The target is a zinc ribbon domain-containing protein from Chloroflexota: MMHIRCQRCGWSFTLSQEAVAAALEEVEAQKARHYSLECPHCRKVIKVPVQELRRHRPLSPQPESPPETQDSQE

The starting antibody Fv, numbered sequentially along each chain, is: VH: QVQLPESGPRLVKPSETLSLTCSVSGEVDPNSPQTVTWIRQHPGKGLEWIGNIYETGVADYSPSLKTRLTISIDTSKNQFYLRLNSATAADTAVYYCARKTPSSNGYPDYFRGFNVWGQGTTVTVSS VL: DIVMTQSPLSLPVTPGEPASISCRSSQSLRSSLGFNYLDWYLQKPGQSPQLLIYLASNRYSGVPDRFSGSGSGTYFTLKISRVEAEDVGVYYCMQGRQSPYTFGQGTKVEIK

Folding the sequences together gives this model.
């Protein structure tokens, strides 16, 4: 679980272990330095450094199923 | 039961400052952020979002009003303020304060729409 | 700014009949998380607006199940399966995707 506080509106929320794992997969595939997400309260884009995601990587193995294919349901 | 009564002078002369207060009262969810949104409705017209302020002091303003608009908060009193400088007849409207509450879950959860509204206060700007 | 366009603007109905109101946005209201930031409000005569539907399809607590919302992206629909006399008023869609948050023009629903 990764705790995030939006600096713009002060809302605090948590990324699940599944969300952290999916974020890492995305940024590593893209070789990005940050993962971008939006605050559910004020919509500010929050850039999470890859190192912060890695610090919160689940200690136990994640389910081996691939992330959902985004284009199959849009 | 959260209530959001609006108060302030109902008649404002042109060029003066329109000032309103929204008081938050009743049962407050400790997990809800302390924020209020101002929305107005001109006579016979639809709804217009004006702006809001977050507990961090960050405010969002309608671009059409931004140069004249200040929204502020006093968290110790649970009061939210709207000041609109240089009022004109075009500012005549019913002014509402409203708020959103989060759902019972965290991320990736979401906020509801504006589920709490004040009763509205009519402000007339008249020369 | 995202422009919200409602249709129809006036909707006379007979009690017991269905009603449907559409709302188009000039830009997608869908976030990267898949949420559609589209709300529906009803303003009954002489009252403050009240929330009916949020995030396109979620019925707010206490709202009768004859109200339903659907749609995604840029096109959204509010349906009332059987209009009742208490449902008269002006219906507004609103986008919460990006500031400035904007409302549709309103749809006046009235009994014939």
């Amino acid at each position: 679980m990764m705790h995030i506080r939006c600096q713009r509106c002060g809302w605090s929320f948590t990324l699940s272990q599944e969300a952290v794992a999916a974020a890492l997969e995305e940024v590593e595939a893209q070789k990005a330095r940050h993962y971008s997400l939006e605050c559910p309260h004020c919509r500010k884009v929050i850039k999470v450094p890859v190192q912060e995601l890695r610090r919160h990587r689940p200690l136990s193995p994640q389910p081996e199923s691939p992330p959902e294919t985004q284009d199959s349901q849009e | 039961q959260v209530q959001l009564p609006e108060s302030g002078p109902r008649l404002v002369k042109p060029s003066e400052t329109l000032s309103l207060t929204c008081s938050v009262s009743g049962e407050v969810d400790p997990n809800s952020p302390q924020t209020v949104t101002w929305i107005r409705q001109h006579p016979g017209k639809g709804l217009e979002w004006i702006g809001n302020i977050y507990e961090t002091g960050v405010a969002d303003y309608s671009p059409s009003l931004k140069t004249r608009l200040t929204i502020s908060i006093d968290t110790s009193k649970n009061q939210f303020y709207l000041r609109l400088n240089s009022a004109t007849a075009a500012d005549t409207a019913v002014y509402y304060c409203a708020r959103k509450t989060p759902s019972s879950n965290g991320y990736p959860d979401y906020f509801r729409g504006f589920n709490v509204w004040g009763q509205g206060t009519t402000v007339t700007v008249s020369s | 700014d995202i422009v919200m366009t409602q249709s129809p603007l006036s909707l006379p109905v007979t009690p017991g009949e269905p009603a449907s109101i559409s709302c188009r946005s000039s830009q997608s209201l869908r976030s990267s998380l898949g949420f559609n930031y589209l709300d529906w409000y009803l303003q009954k005569p002489g009252q403050s607006p009240q929330l009916l539907i949020y995030l396109a399809s979620n019925r707010y607590s206490g709202v009768p199940d004859r109200f339903s919302g659907s749609g995604s992206g840029t096109y959204f629909t509010l349906k009332i399966s059987r209009v009742e006399a208490e449902d008269v008023g002006v219906y507004y869609c609103m986008q919460g995707r990006q500031s400035p948050y904007t409302f549709g023009q309103g749809t006046k629903v009235e009994i014939k």

All structures and binding effects here come from computation rather than measurement.

The first mutant combines VH Y54Q, Y107F and D109Y with VL G96W. The predicted effect is strongly negative, so the starting Fv remains the template. In that template, VH Y54 lies against target C9, H41 and C42, and VH Y107 against target F13, L15 and P40. The mutant has no reliable binding mode, and no single substitution can be blamed.

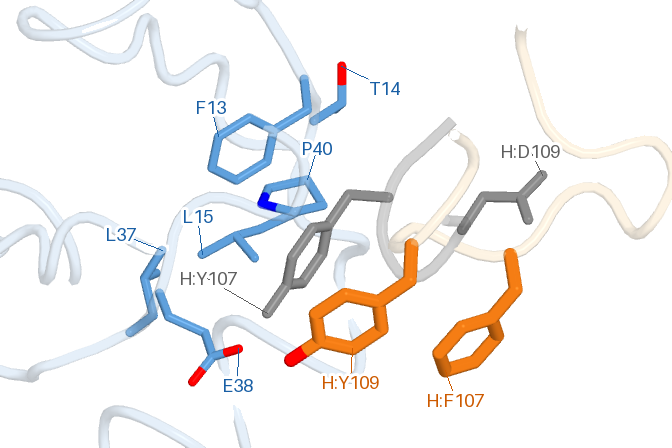
VH Y107F and D109Y on the template's pose near target F13, L15 and P40, with old side chains gray, new ones orange and target residues blue. These views use one predicted model apiece and draw its polar contacts as dashes; the text goes by what most predictions agree on, which may be fewer bonds.

Next come VH Q34Y and G106I with VL S31A and R97K. The predicted effect is positive, and all four enter the template. In CDR-H3, I106 reaches target M1 and S16, where glycine made no lasting contact. VH Y107 gains hydrogen bonds to target S16, and VL S32 meets target L37. The other substituted residues touch the target faintly at most, so I106 is a plausible contributor, though it isn't tested alone.

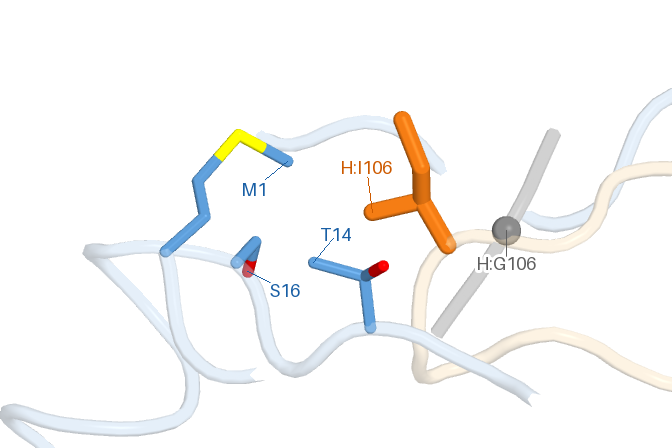
VH G106I on the new pose, beside target M1, T14 and S16.

VH T35N and N105L with VL Y37H and Y60H have a large negative predicted effect. In the template, VH T35 contacts target H41, VH N105 contacts target W11 and T14, and VL Y37 and Y60 meet target R43 and D71, respectively. The mutant can't be placed with confidence, leaving the harmful change unidentified.

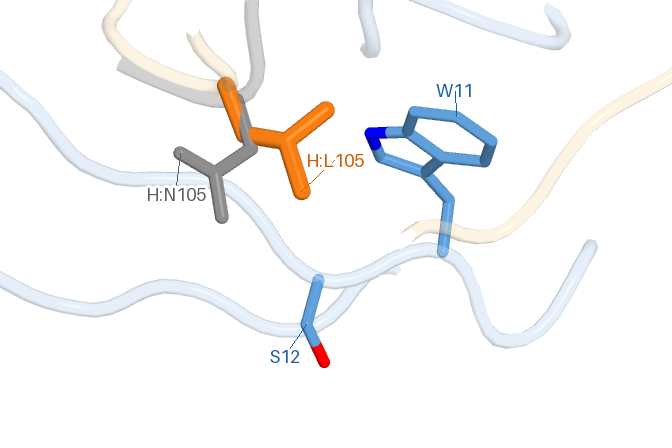
VH N105L near target W11 and S12.

For VH Y107N with VL R59F, Y60K and S61L, the predicted effect is negative. VH N107 keeps neither tyrosine's packing against target F13, L15 and P40 nor its hydrogen bonds to T14 and S16. The three CDR-L2 positions also let go of target D71, and the Fv shifts. Either loss could matter.

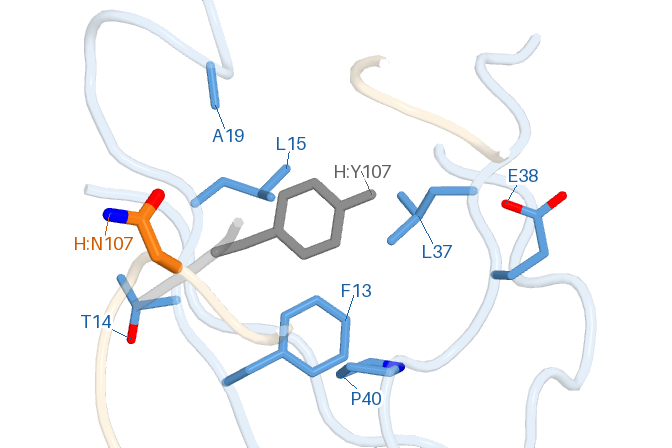
VH Y107N with target F13, T14, L15 and P40.

Combining VH D109G, F111Q and R112L with VL K97N gives a strongly negative prediction. The mutant lacks the VH F111 ring that covers target W11, P40 and H41, and the VH R112 charge that pairs with target D71. No dependable complex emerges to show which matters.

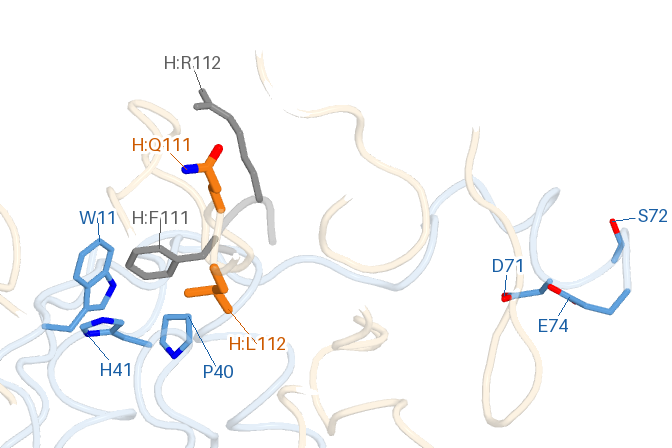
VH F111Q and R112L near target W11, P40, H41 and D71.

VL G96S alone is predicted to be neutral and isn't kept. This CDR-L3 serine retains the backbone hydrogen bond to target R43 and adds another, while VL S32 gains one to target S36. Extra hydrogen bonds need not help, perhaps because they replace bonds to water.

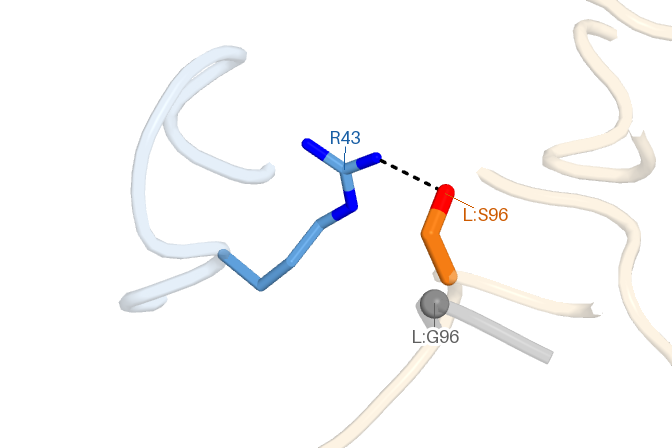
VL G96S beside target R43.

With VH Y54W, T56S, A59D and F111R, the predicted effect is sharply negative. The CDR-H2 substitutions alter the loop facing target R8, C9, H41 and C42, while VH R111 puts a charge where a ring met target W11 and P40. Crowding or charge burial could be responsible, but there is no trustworthy pose to check.

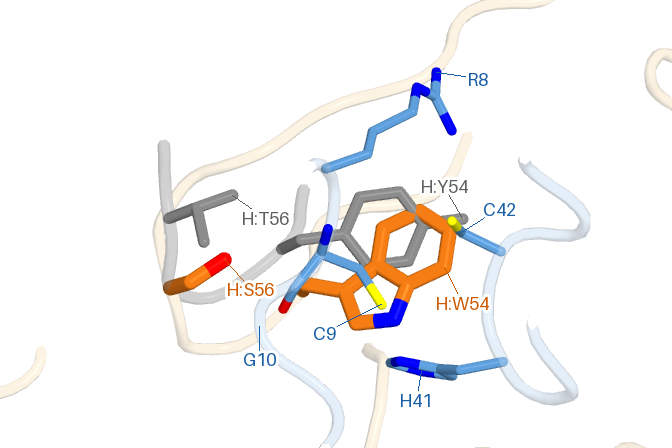
VH Y54W and T56S on the template's pose, with target R8, C9, H41 and C42.

VH F111V by itself leaves predicted binding about unchanged, and the template keeps phenylalanine. Valine falls short of target W11, P40 and H41, and VH Y107 loses a hydrogen bond to target S16. The ring's contacts apparently are dispensable in this template.

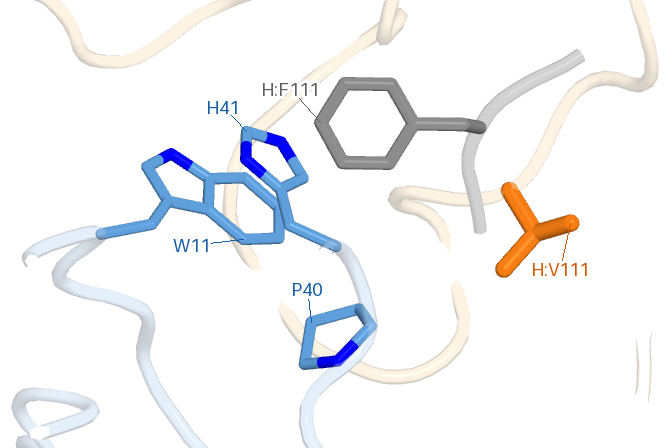
VH F111V with target W11, P40 and H41.

The predicted effect of VH Y107G is negative. Glycine gives up the packing against target F13, L15 and P40, and even the backbone hydrogen bonds to target T14 and S16 vanish as the pose moves. VH I106 picks up target L15 without making up the loss. A substantial side chain at VH 107 probably helps hold the loop in place.

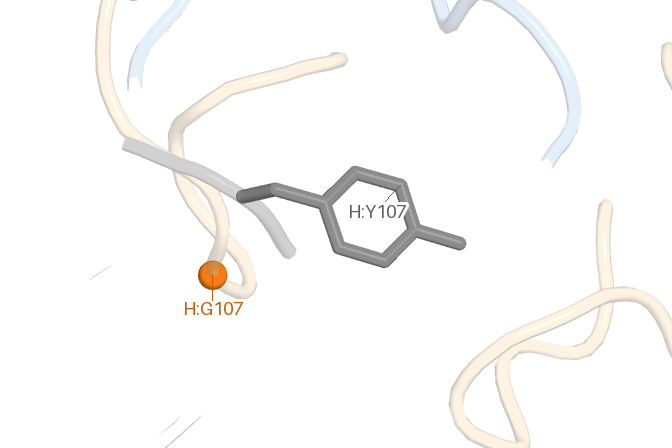
VH Y107G on the new pose, with no target residue near enough to draw.

VH Y54K, another single substitution, has a strongly negative predicted effect. Tyrosine rests against target C9, H41 and C42, whereas the lysine mutant finds no convincing pose. This patch likely suits a flexible, charged side chain poorly.

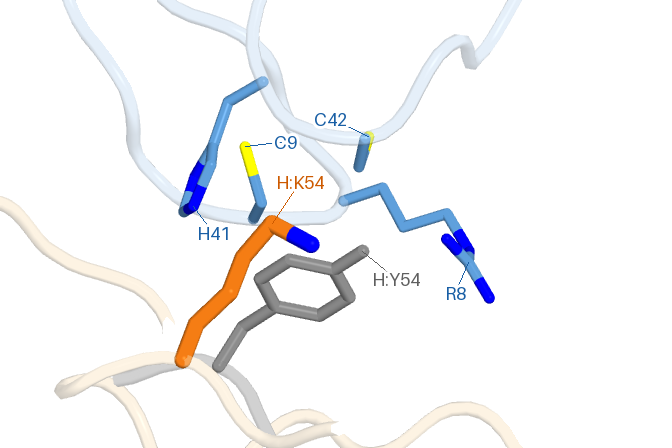
VH Y54K on the template's pose, near target R8, C9, H41 and C42.

Together, VH Y54L, S103G and F111Y and VL R59D make little predicted difference, so the template stands. VH L54 still meets target C9 and H41, suggesting that an aliphatic group can serve there. In the shifted pose, VH Y111 and T56 lose their contacts, possibly offset by new hydrogen bonds from VH E55 to target H41 and from VL Y37 and K97 to target R43.

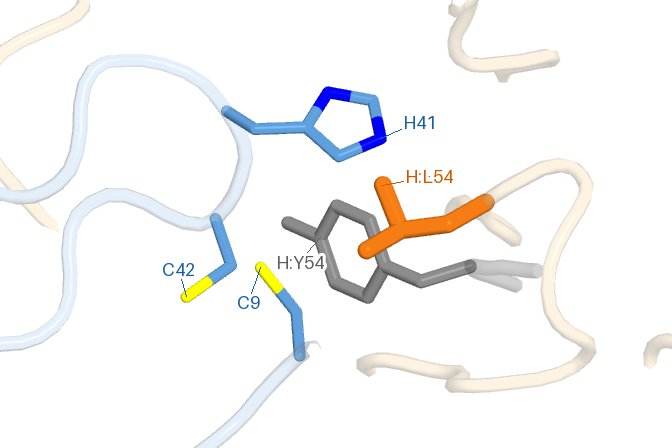
VH Y54L on the new pose, with target C9, H41 and C42.

For VH P108I, the predicted effect is strongly positive, and this mutant becomes the template. Proline only grazes target P67, but isoleucine settles against target F13, L15 and L37. The pose adjusts: VH Y107 moves over to target E18 and A19, and VH I106 gains a backbone hydrogen bond to target S16. Covering the hydrophobic patch, perhaps helped by a freer backbone, seems to outweigh losses such as VH P102's contact with target W11.

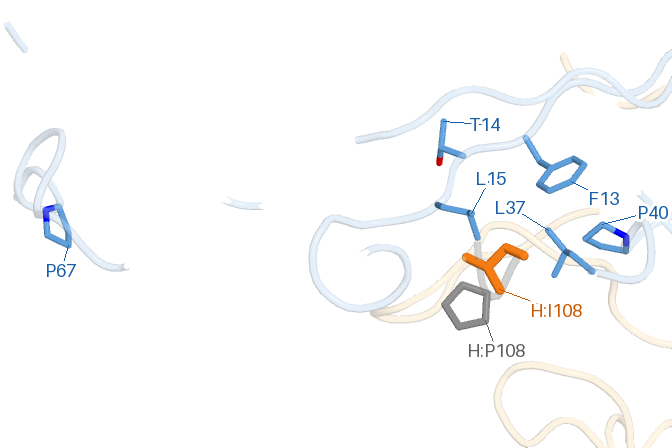
VH P108I among target F13, L15, L37 and P67.

On this template, VH Y107L is neutral in the prediction and isn't adopted. Leucine preserves the backbone hydrogen bonds to target S16 and the packing against E18 and A19, and also reaches target P66. Hydrophobic bulk appears sufficient here, without a ring.

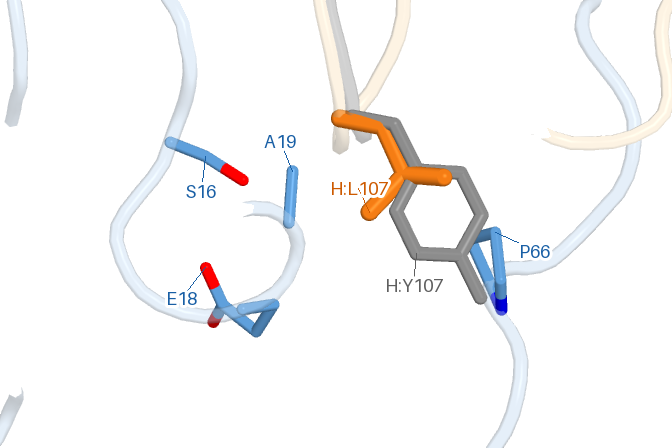
VH Y107L on the new pose, near target S16, E18, A19 and P66.

A large negative predicted effect follows from VH V36W. This CDR-H1 valine has no persistent target contact, and the mutant can't be reliably positioned, so contacts don't explain the result. Tryptophan may disturb the antibody's own packing.

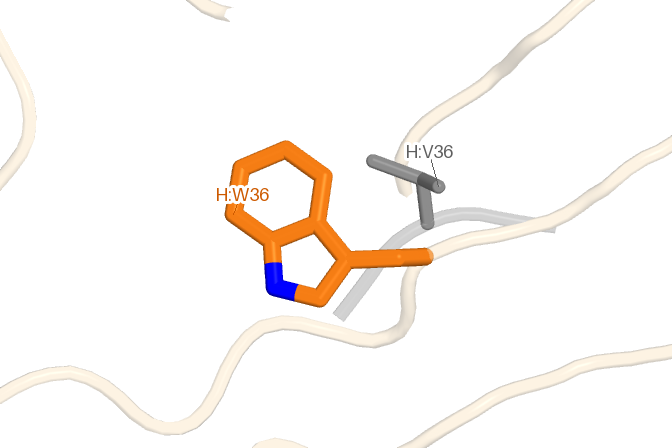
VH V36W on the template's pose, with no target residue within drawing range.

VH F111Y, now on its own, has a strongly negative predicted effect. Tyrosine touches target W11, P40 and H41 just as phenylalanine does, but VH I108 loses target L37, a small change for so large a drop. The hydroxyl may be poorly accommodated when the ring stays in the interface. In the earlier neutral mutant carrying this substitution, the ring was out of contact.

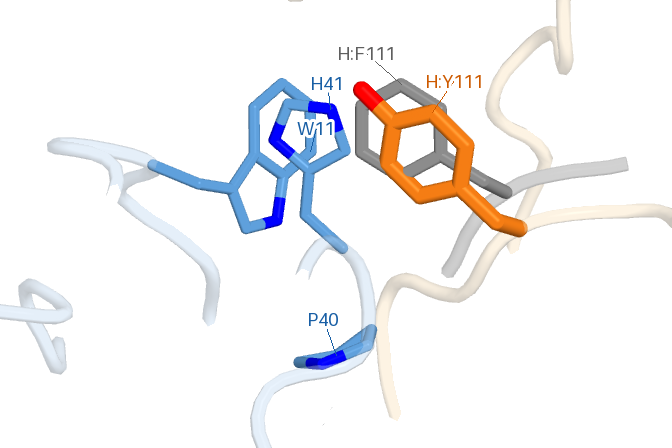
VH F111Y beside target W11, P40 and H41.

VH D60S, I106T and I108M with VL Y37K give a negative predicted effect. VH S60 loses the salt bridge to target R8, VH T106 the hydrogen bond to target S16, and VH M108 the hydrophobic patch. VL K37 no longer contacts target R43, possibly through charge repulsion. The Fv shifts and VH N105 gains contacts with target S12, F13 and T14, but the individual effects can't be separated.

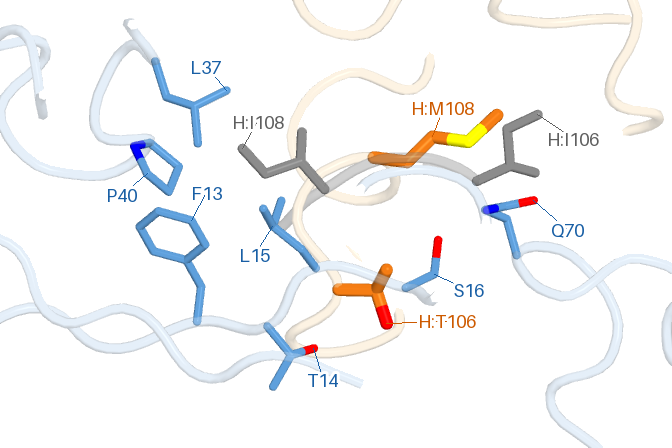
VH I108M and I106T near target F13, L15, S16 and L37.

The best design carries VH Q34Y, G106I and P108I with VL S31A and R97K: VH: QVQLPESGPRLVKPSETLSLTCSVSGEVDPNSPYTVTWIRQHPGKGLEWIGNIYETGVADYSPSLKTRLTISIDTSKNQFYLRLNSATAADTAVYYCARKTPSSNIYIDYFRGFNVWGQGTTVTVSS VL: DIVMTQSPLSLPVTPGEPASISCRSSQSLRASLGFNYLDWYLQKPGQSPQLLIYLASNRYSGVPDRFSGSGSGTYFTLKISRVEAEDVGVYYCMQGKQSPYTFGQGTKVEIK

Its predicted binding is far better than that of the starting Fv, although the modelled interface is only moderately certain.

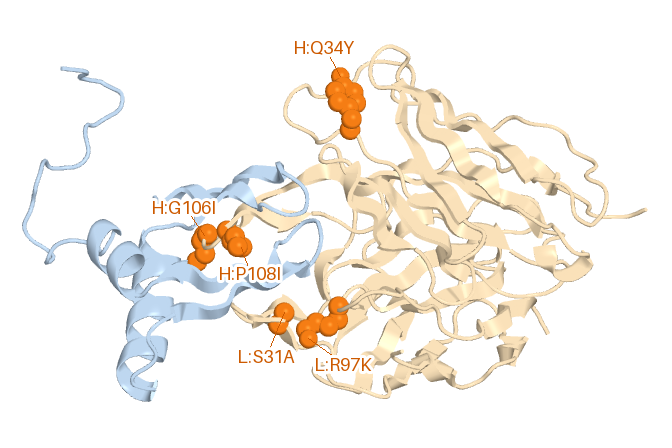
The final complex, with the target pale blue, the Fv pale orange and side chains that differ from the start as orange spheres.

Against this target, the predictions favor a CDR-H3 that covers target F13, L15 and L37 with a hydrophobic side chain, and isoleucine at VH 108 is the clearest gain. Beside it, they favor tyrosine or leucine at VH 107, with the backbone of VH 106 and 107 bonded to target S16. Once VH I108 is present, phenylalanine is preferred over tyrosine at VH 111, against target W11, P40 and H41. VH 54 seems to need an uncharged packing group for target C9 and H41, either tyrosine or possibly leucine.

The best model also pairs VH D60 with target R8, VH D109 with target T14, VL S32 with target E38, and VL Y37 and G96 with target R43, though none of these contacts is shown to be essential. The predictions argue against lysine at VH 54, glycine at VH 107 and tryptophan at VH 36, and give no reward for simply adding a hydrogen bond at VL 96.